User: A tryptophan near the N-terminus stands out in this mostly helical site on the DUF4145 domain-containing protein from Fructilactobacillus fructivorans. How does a 91-residue minibinder sit against it?

Target: MNLHLWVYRKALEFLVKDFLSYLYPKEAGTIKNEWLGTCIKRLSTLNPILNANATMVTWIGNNSTHYNKLHPELNIDDLKKYLDVLTAYIAFYVQGKEGEKYIDEHSSKKK

Starting binder: MSLFKAFMEAVKLLDKLAEVESEEKVERYVRRAARGFFNFILLRRGQKPSIEAIKEKLDILRFLVEKYGDEEAEEYYKELEELYKKLKAKQ

Structure prediction before any mutation:
């Protein structure tokens, strides 16, 4: 069975950049053109629990579709785990932020 | 919970699709999956991505289910299809 690591890397790249653009809409143009490693550092600053994800993704972001040839000690199962953690974090964070927004918008009180 | 699983399962299916489709097509589907993830989250909290965007995701999932018969993809298709039906009924 062929393994297409570039698919998971592209999924991560689009997910991270979309999330950061959601958080910082005025910086979306800058984020679009940033190196993925820089974008992951932004996430780690937001929540340090994502630090292992940033390290793994930085290594992947320095390679295109052949990162296993440069870092044979890494494996796809670890990459999938970190992507899964990041995805869960983003879903939790966005749902929480939108819940806060809904409450604010439906409150009779200002602020 | 099913929301983040839907994204990861879509990515796994696109990995399988890469065996038979061009890199350019698969990358486009990956971009749409990531955008669909955010649209799906926003939809559940009252922000409304277009019904067309949700339908595009359903079409991709249906293709992958028919091609590979993946049981997990069938679960995500059913969940997203239920959401699509609810939105269509309100329109």
């Amino acid at each position: 069975m062929n393994l297409h690591l570039w698919v998971y890397r592209k999924a991560l790249e689009f997910l991270v950049k979309d999330f950061l653009s959601y958080l910082y809409p005025k910086e979306a143009g800058t984020i679009k053109n940033e190196w993925l490693g820089t974008c992951i550092k932004r996430l780690s600053t937001l929540n340090p629990i994502l630090n292992a994800n940033a390290t793994m993704v930085t290594w992947i972001g320095n390679n295109s579709t052949h990162y296993n040839k440069l870092h044979p000690e890494l494996n796809i199962d670890d990459l999938k785990k970190y992507l899964d953690v990041l995805t869960a974090y983003i879903a939790f964070y966005v749902q929480g932020k939108e819940g806060e927004k809904y409450i604010d918008e439906h409150s009779s009180k200002k602020k | 919970m099913s929301l983040f699983k839907a994204f990861m399962e879509a990515v796994k299916l696109l990995d399988k699709l890469a065996e038979v489709e061009s890199e350019e097509k698969v990358e486009r589907y990956v971009r749409r999956a990531a955008r669909g993830f955010f649209n799906f989250i926003l939809l559940r909290r009252g922000q409304k991505p277009s019904i067309e965007a949700i339908k595009e995701k359903l079409d991709i999932l249906r293709f992958l289910v028919e091609k590979y018969g993946d049981e997990e993809a069938e679960e995500y298709y059913k969940e997203l299809e239920e959401l699509y039906k609810k939105l269509k009924a309100k329109q």

Reply: Binder helix 1 runs past target H4, Y8, L83 and T87, while helix 2 stretches from that tryptophan, W6, across target F14 to E98. Every structure is modeled, and every binding verdict is a prediction drawn from those models, not a measurement.

User: Binder R45, in helix 2, rests against target E98. What happens to binding in the R45W variant?

Reply: It is predicted to stay put, so the starting design stands. Tryptophan keeps target E98 and adds G99, while binder F37 loses target I90. The arginine's charge seems dispensable.

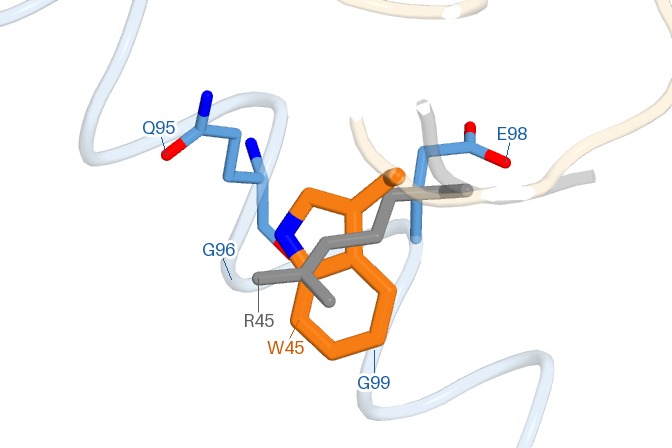
R45W with target Q95, G96, E98 and G99, showing the old side chain in gray, the new in orange and target residues in blue. Throughout, dashed lines are the polar contacts of just the one model drawn; only those that persist from model to model count as bonds in the text.

User: In binder helix 2, E23 touches target W6, and F38 touches target D18, F19, Y22, I90 and V94. Is E23K/F38T likely to hurt the interaction?

Reply: Yes, it is predicted to, and the binder cannot be placed reliably. Threonine is probably too small to cover that largely hydrophobic patch, though the charge reversal may also contribute.

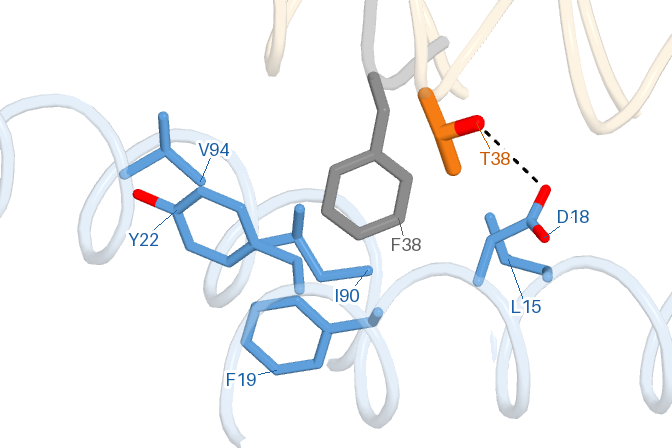
F38T with target L15, D18, F19, Y22, I90 and V94.

User: Binder F7, in helix 1, lies against target L15 and T87. Does the binder bind better with F7L?

Reply: No, modeled binding is worse, with no dependable pose. Leucine is also hydrophobic, so the ring's size or shape probably matters.

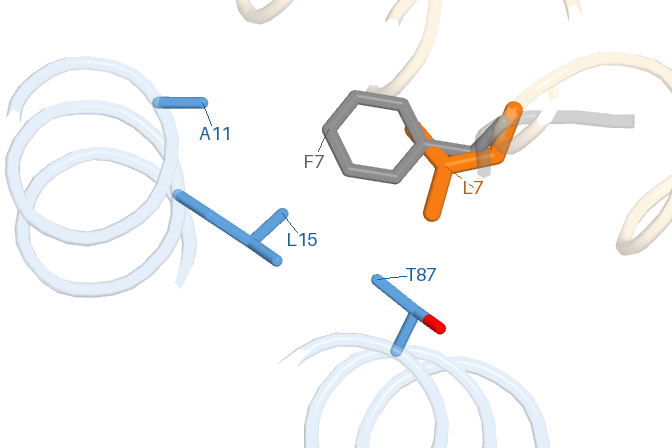
F7L with target A11, L15 and T87.

User: Next door, binder M8 touches target L83. Is M8I better, worse or a tie?

Reply: A predicted tie, so methionine stays. Isoleucine still meets target L83, apparently doing the same hydrophobic job. Binder F4 shifts from target T87 to A91, and binder F7 and K12 pick up target A11 and K80, respectively.

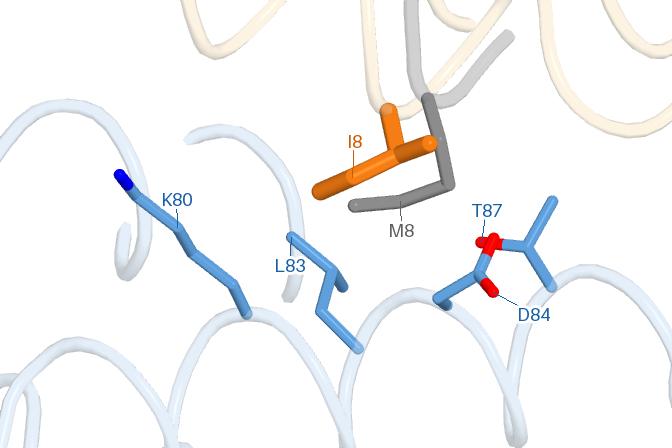
M8I with target K80, L83, D84 and T87.

User: Binder V26, in helix 2, leans on target W6. Is V26E a gain-of-affinity replacement?

Reply: No, predicted affinity falls, and the pose is uncertain. A carboxylate probably suits the indole ring less well than a nonpolar valine does.

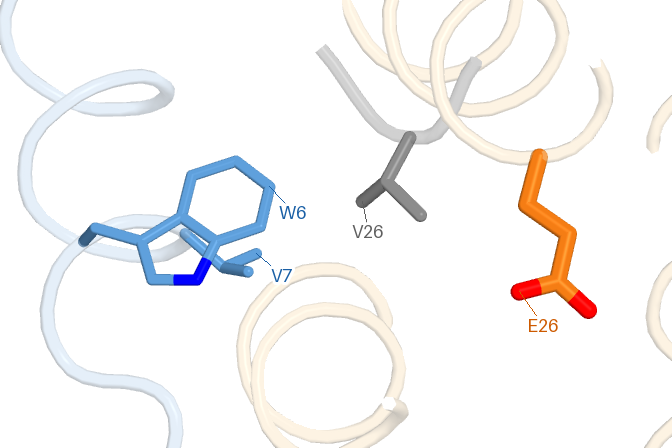
V26E laid onto the earlier design's pose, with target W6 and V7.

User: Binder E19, in helix 1, touches target H4, while binder Q47, in a loop, has no steady partner. What happens with E19R/Q47F?

Reply: Binding is expected to go down. Without a trustworthy pose, the contacts cannot explain why or single out either replacement.

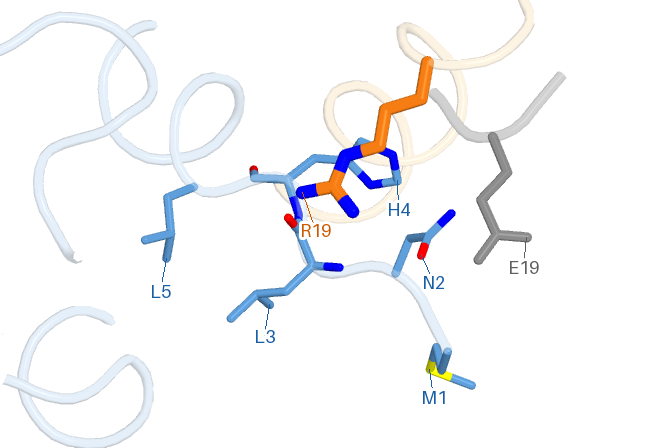
E19R laid onto the earlier design's pose, with target M1 through L5.

User: In binder helix 2, E23 meets target W6 and R31 meets target F14. Would E23M/R31F harm the interaction?

Reply: Yes, it is predicted to weaken, and no clear placement emerges. Adding hydrophobic groups beside these target rings is apparently not enough, though neither replacement is seen alone.

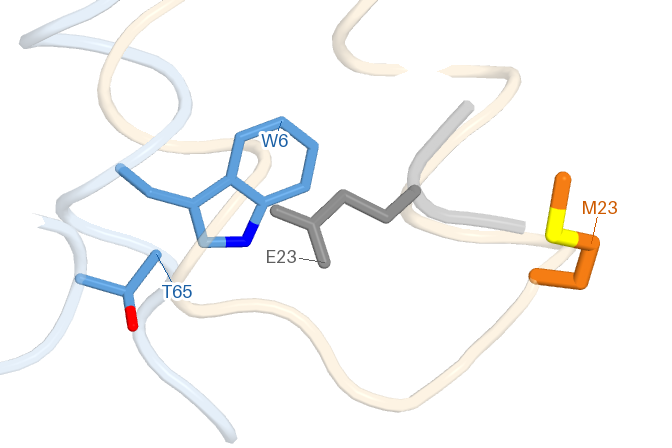
E23M with target W6 and T65.

User: Binder V30, in helix 2, sits among target K10, A11 and F14, and binder R45 touches target E98. Does V30I/R45A bind better?

Reply: Yes, it is predicted to, and it becomes the best design so far. Binder I30 keeps those partners and adds target W6 and V7, while binder A45 still touches target E98. Binder F7 loses target L15, and binder F37 loses target I90. Isoleucine's extra carbon may fill spare room, but the credit belongs to the pair.

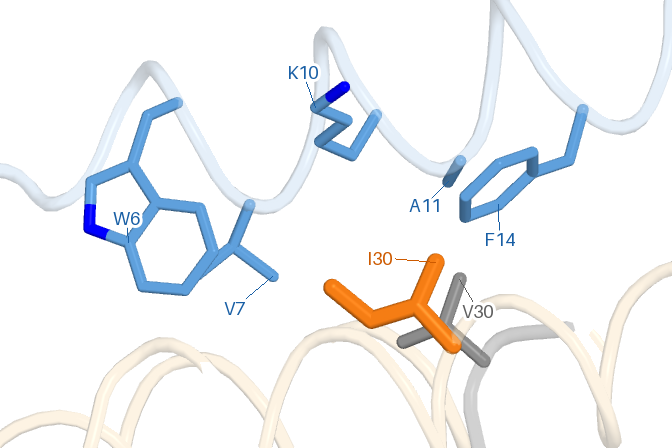
V30I with target W6, V7, K10, A11 and F14.

User: In that design's helix 1, M8 touches target K80 and L83, and A18 touches target H4. How would you tag M8E/A18Y?

Reply: Far worse in predicted binding, with no reliable pose. Glutamate may sit poorly beside target L83, or tyrosine may crowd target H4.

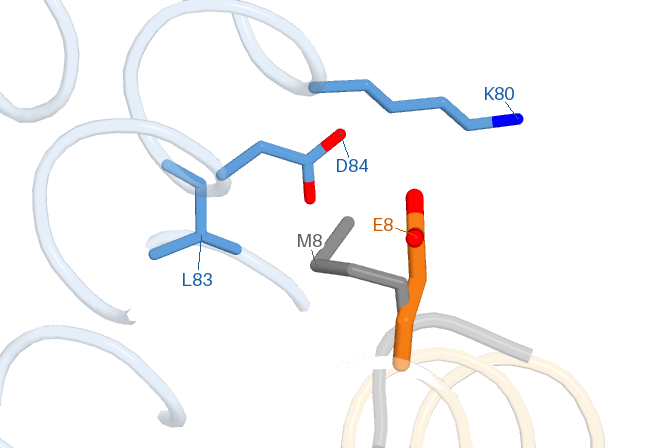
M8E with target K80, L83 and D84.

User: Binder F7 now contacts target A11 and T87. Does F7E gain affinity?

Reply: No, computed affinity drops sharply, and the placement is unresolved. Together with F7L, this suggests the spot needs a large nonpolar group and tolerates a negative charge poorly.

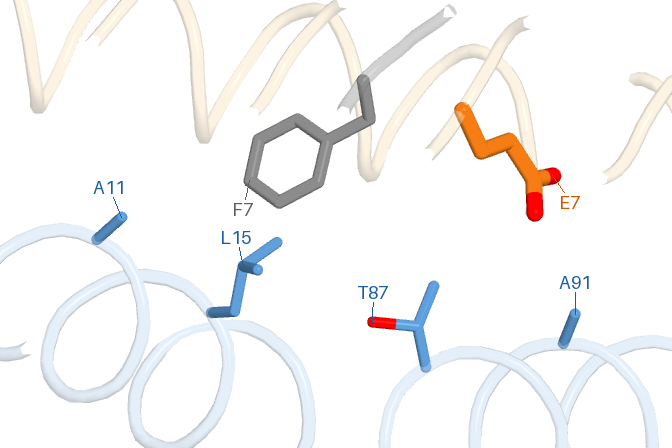
F7E with target A11, L15, T87 and A91.

User: Binder loop residue Q47 now rests on target E98. What does Q47V do to binding?

Reply: Predicted binding goes up, so Q47V joins the best design so far. Valine keeps target E98, binder F38 gains target L15, and binder D15 loses its hydrogen bond to target Y8. These shifts do not clearly explain the gain.

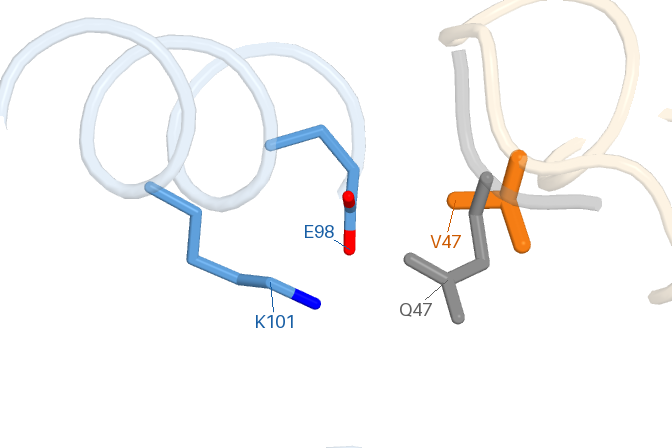
Q47V with target E98 and K101.

User: Binder A34, in helix 2, touches target F14, while binder K57, in helix 3, has no steady target contact. Is A34I/K57D likely to hurt?

Reply: No, it is expected to help, and both replacements carry forward. Binder I34 spans target A11, F14 and L15, while binder D57 still lacks a steady partner. Binder F4 gains target K80 and binder F7 gains target L83, while binder M8, V11 and F38 lose target L83, A11 and L15, respectively. Fuller hydrophobic packing by isoleucine is a plausible cause, but no variant isolates it.

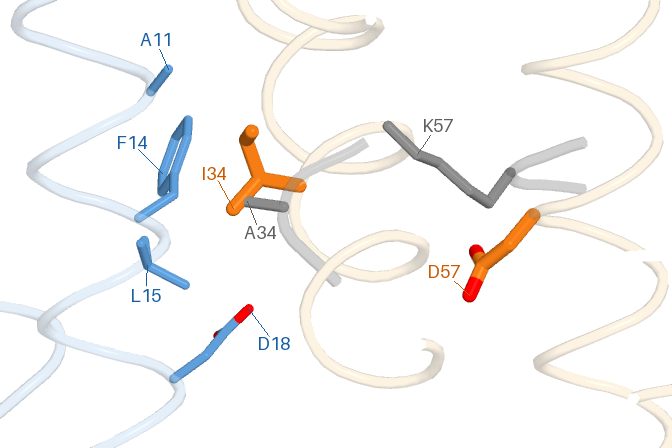
A34I/K57D with target A11, F14, L15 and D18.

User: Binder E19 touches target H4, and binder F37, in helix 2, covers target L15 and T87. Does E19N/F37Y bind better?

Reply: No, modeled binding is about the same, and neither replacement is kept. Asparagine hydrogen-bonds to target H4, and tyrosine keeps the old ring's partners. Both may be tolerated, or their effects may cancel.

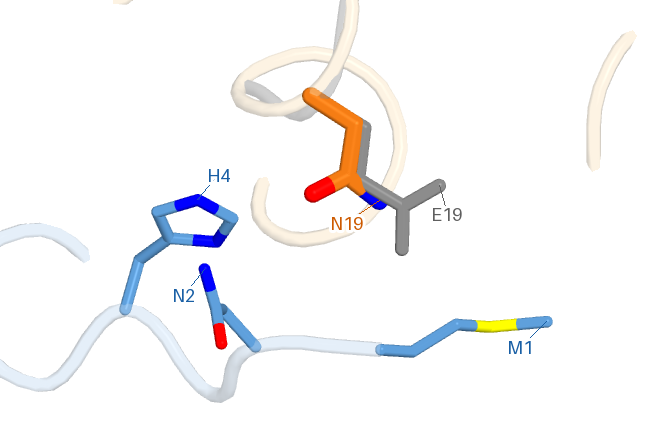
E19N with target M1, N2 and H4.

User: Late in binder helix 2, L42 touches target Y22 and A45 touches target Q95. Is L42F/A45K better, worse or a tie?

Reply: Far worse, by prediction. Phenylalanine meets target Y22 and V94, but lysine only grazes target E98. Binder V11 regains target A11, and binder I30 loses target W6. The added bulk might shift the helix, though the contacts hardly explain so large a drop.

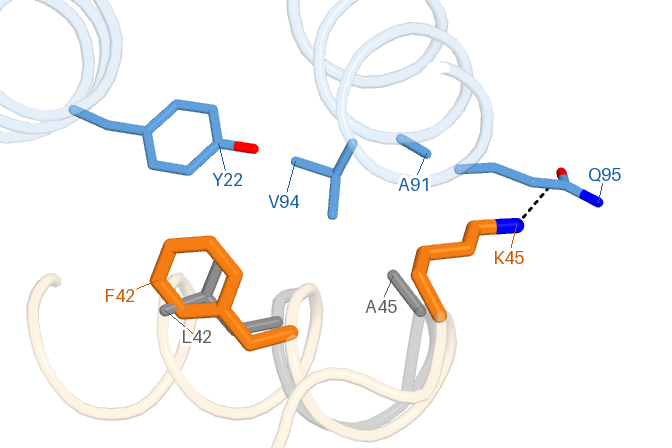
L42F/A45K with target Y22, A91, V94 and Q95.

User: In binder helix 2, E27 forms a salt bridge with target K10 and touches target F14, while F38 covers target D18, F19 and Y22. Does E27H/F38S raise affinity?

Reply: No, predicted affinity falls steeply, leaving no credible pose. Losing the charge pair, the aromatic packing or both is the likely cause. Both variants that shrink binder F38 fare worse, but each carries a second replacement.

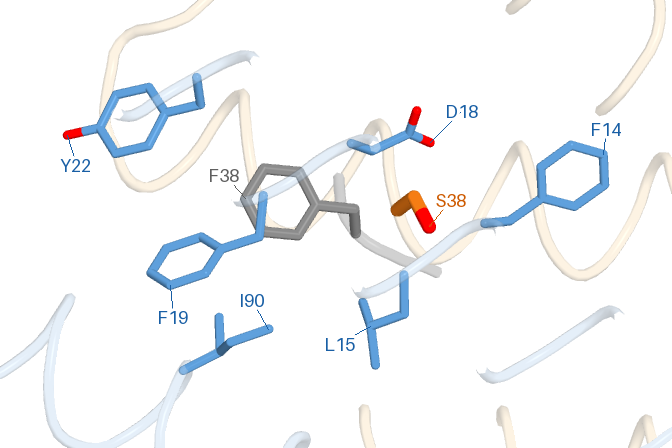
F38S with target F14, L15, D18, F19, Y22 and I90.

User: Binder F4, in helix 1, lies across target K80, L83 and D84. What happens to binding with F4K?

Reply: It is predicted to go down, so phenylalanine stays. Lysine forms a salt bridge with target D84. Binder F7 trades target A11 and L15 for D84, binder M8 loses target Y8, and binder V11 gains target K80 and a backbone hydrogen bond to target Y8. The new polar contacts apparently cannot repay the lost hydrophobic packing.

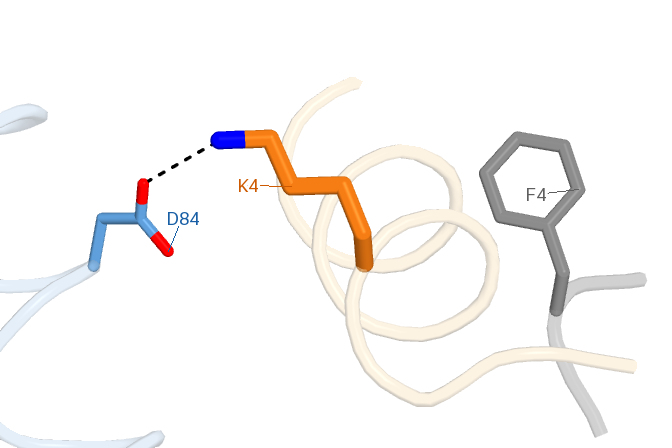
F4K with target D84, the old binder laid onto the new pose.

User: Which design comes out best overall?

Reply: The one carrying V30I/A34I/R45A/Q47V/K57D. It is predicted to bind far better than the start, with a confidently modeled interface.

Final binder: MSLFKAFMEAVKLLDKLAEVESEEKVERYIRRAIRGFFNFILLRAGVKPSIEAIKEDLDILRFLVEKYGDEEAEEYYKELEELYKKLKAKQ

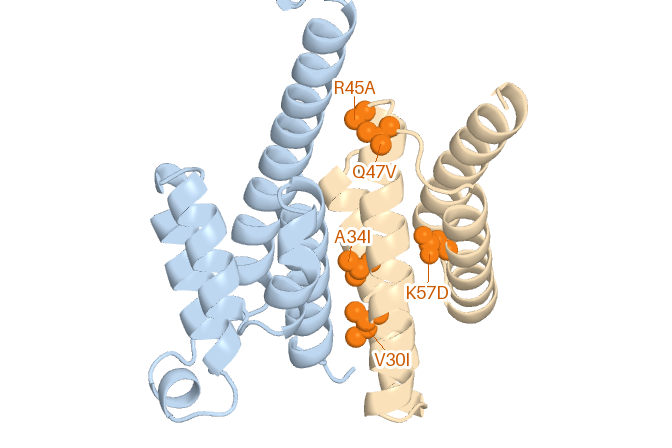
The final complex, with the target pale blue, the binder pale orange and side chains that differ from the start as orange spheres.

User: What does this target want from a binder?

Reply: The predictions favor a hydrophobic face built from two helices. The clearest evidence supports aromatic rings at binder F4 and F7, which together cover target A11, L15, K80, L83, D84 and T87, and a nonpolar binder V26 against target W6. Paired variants also favor isoleucines at binder positions 30 and 34, around target A11 and F14, and keeping binder F38 against target F19 and Y22. Valine is preferred to glutamine at binder position 47.

The final model retains hydrogen bonds from binder D15 to target H4 and has salt bridges from binder E27 and R31 to target K10 and D18, though their individual value is untested.

The predictions argue against the charged replacements at binder positions 4, 7 and 26, against shrinking binder F7 or, less certainly, F38, and against enlarging binder positions 42 and 45 together.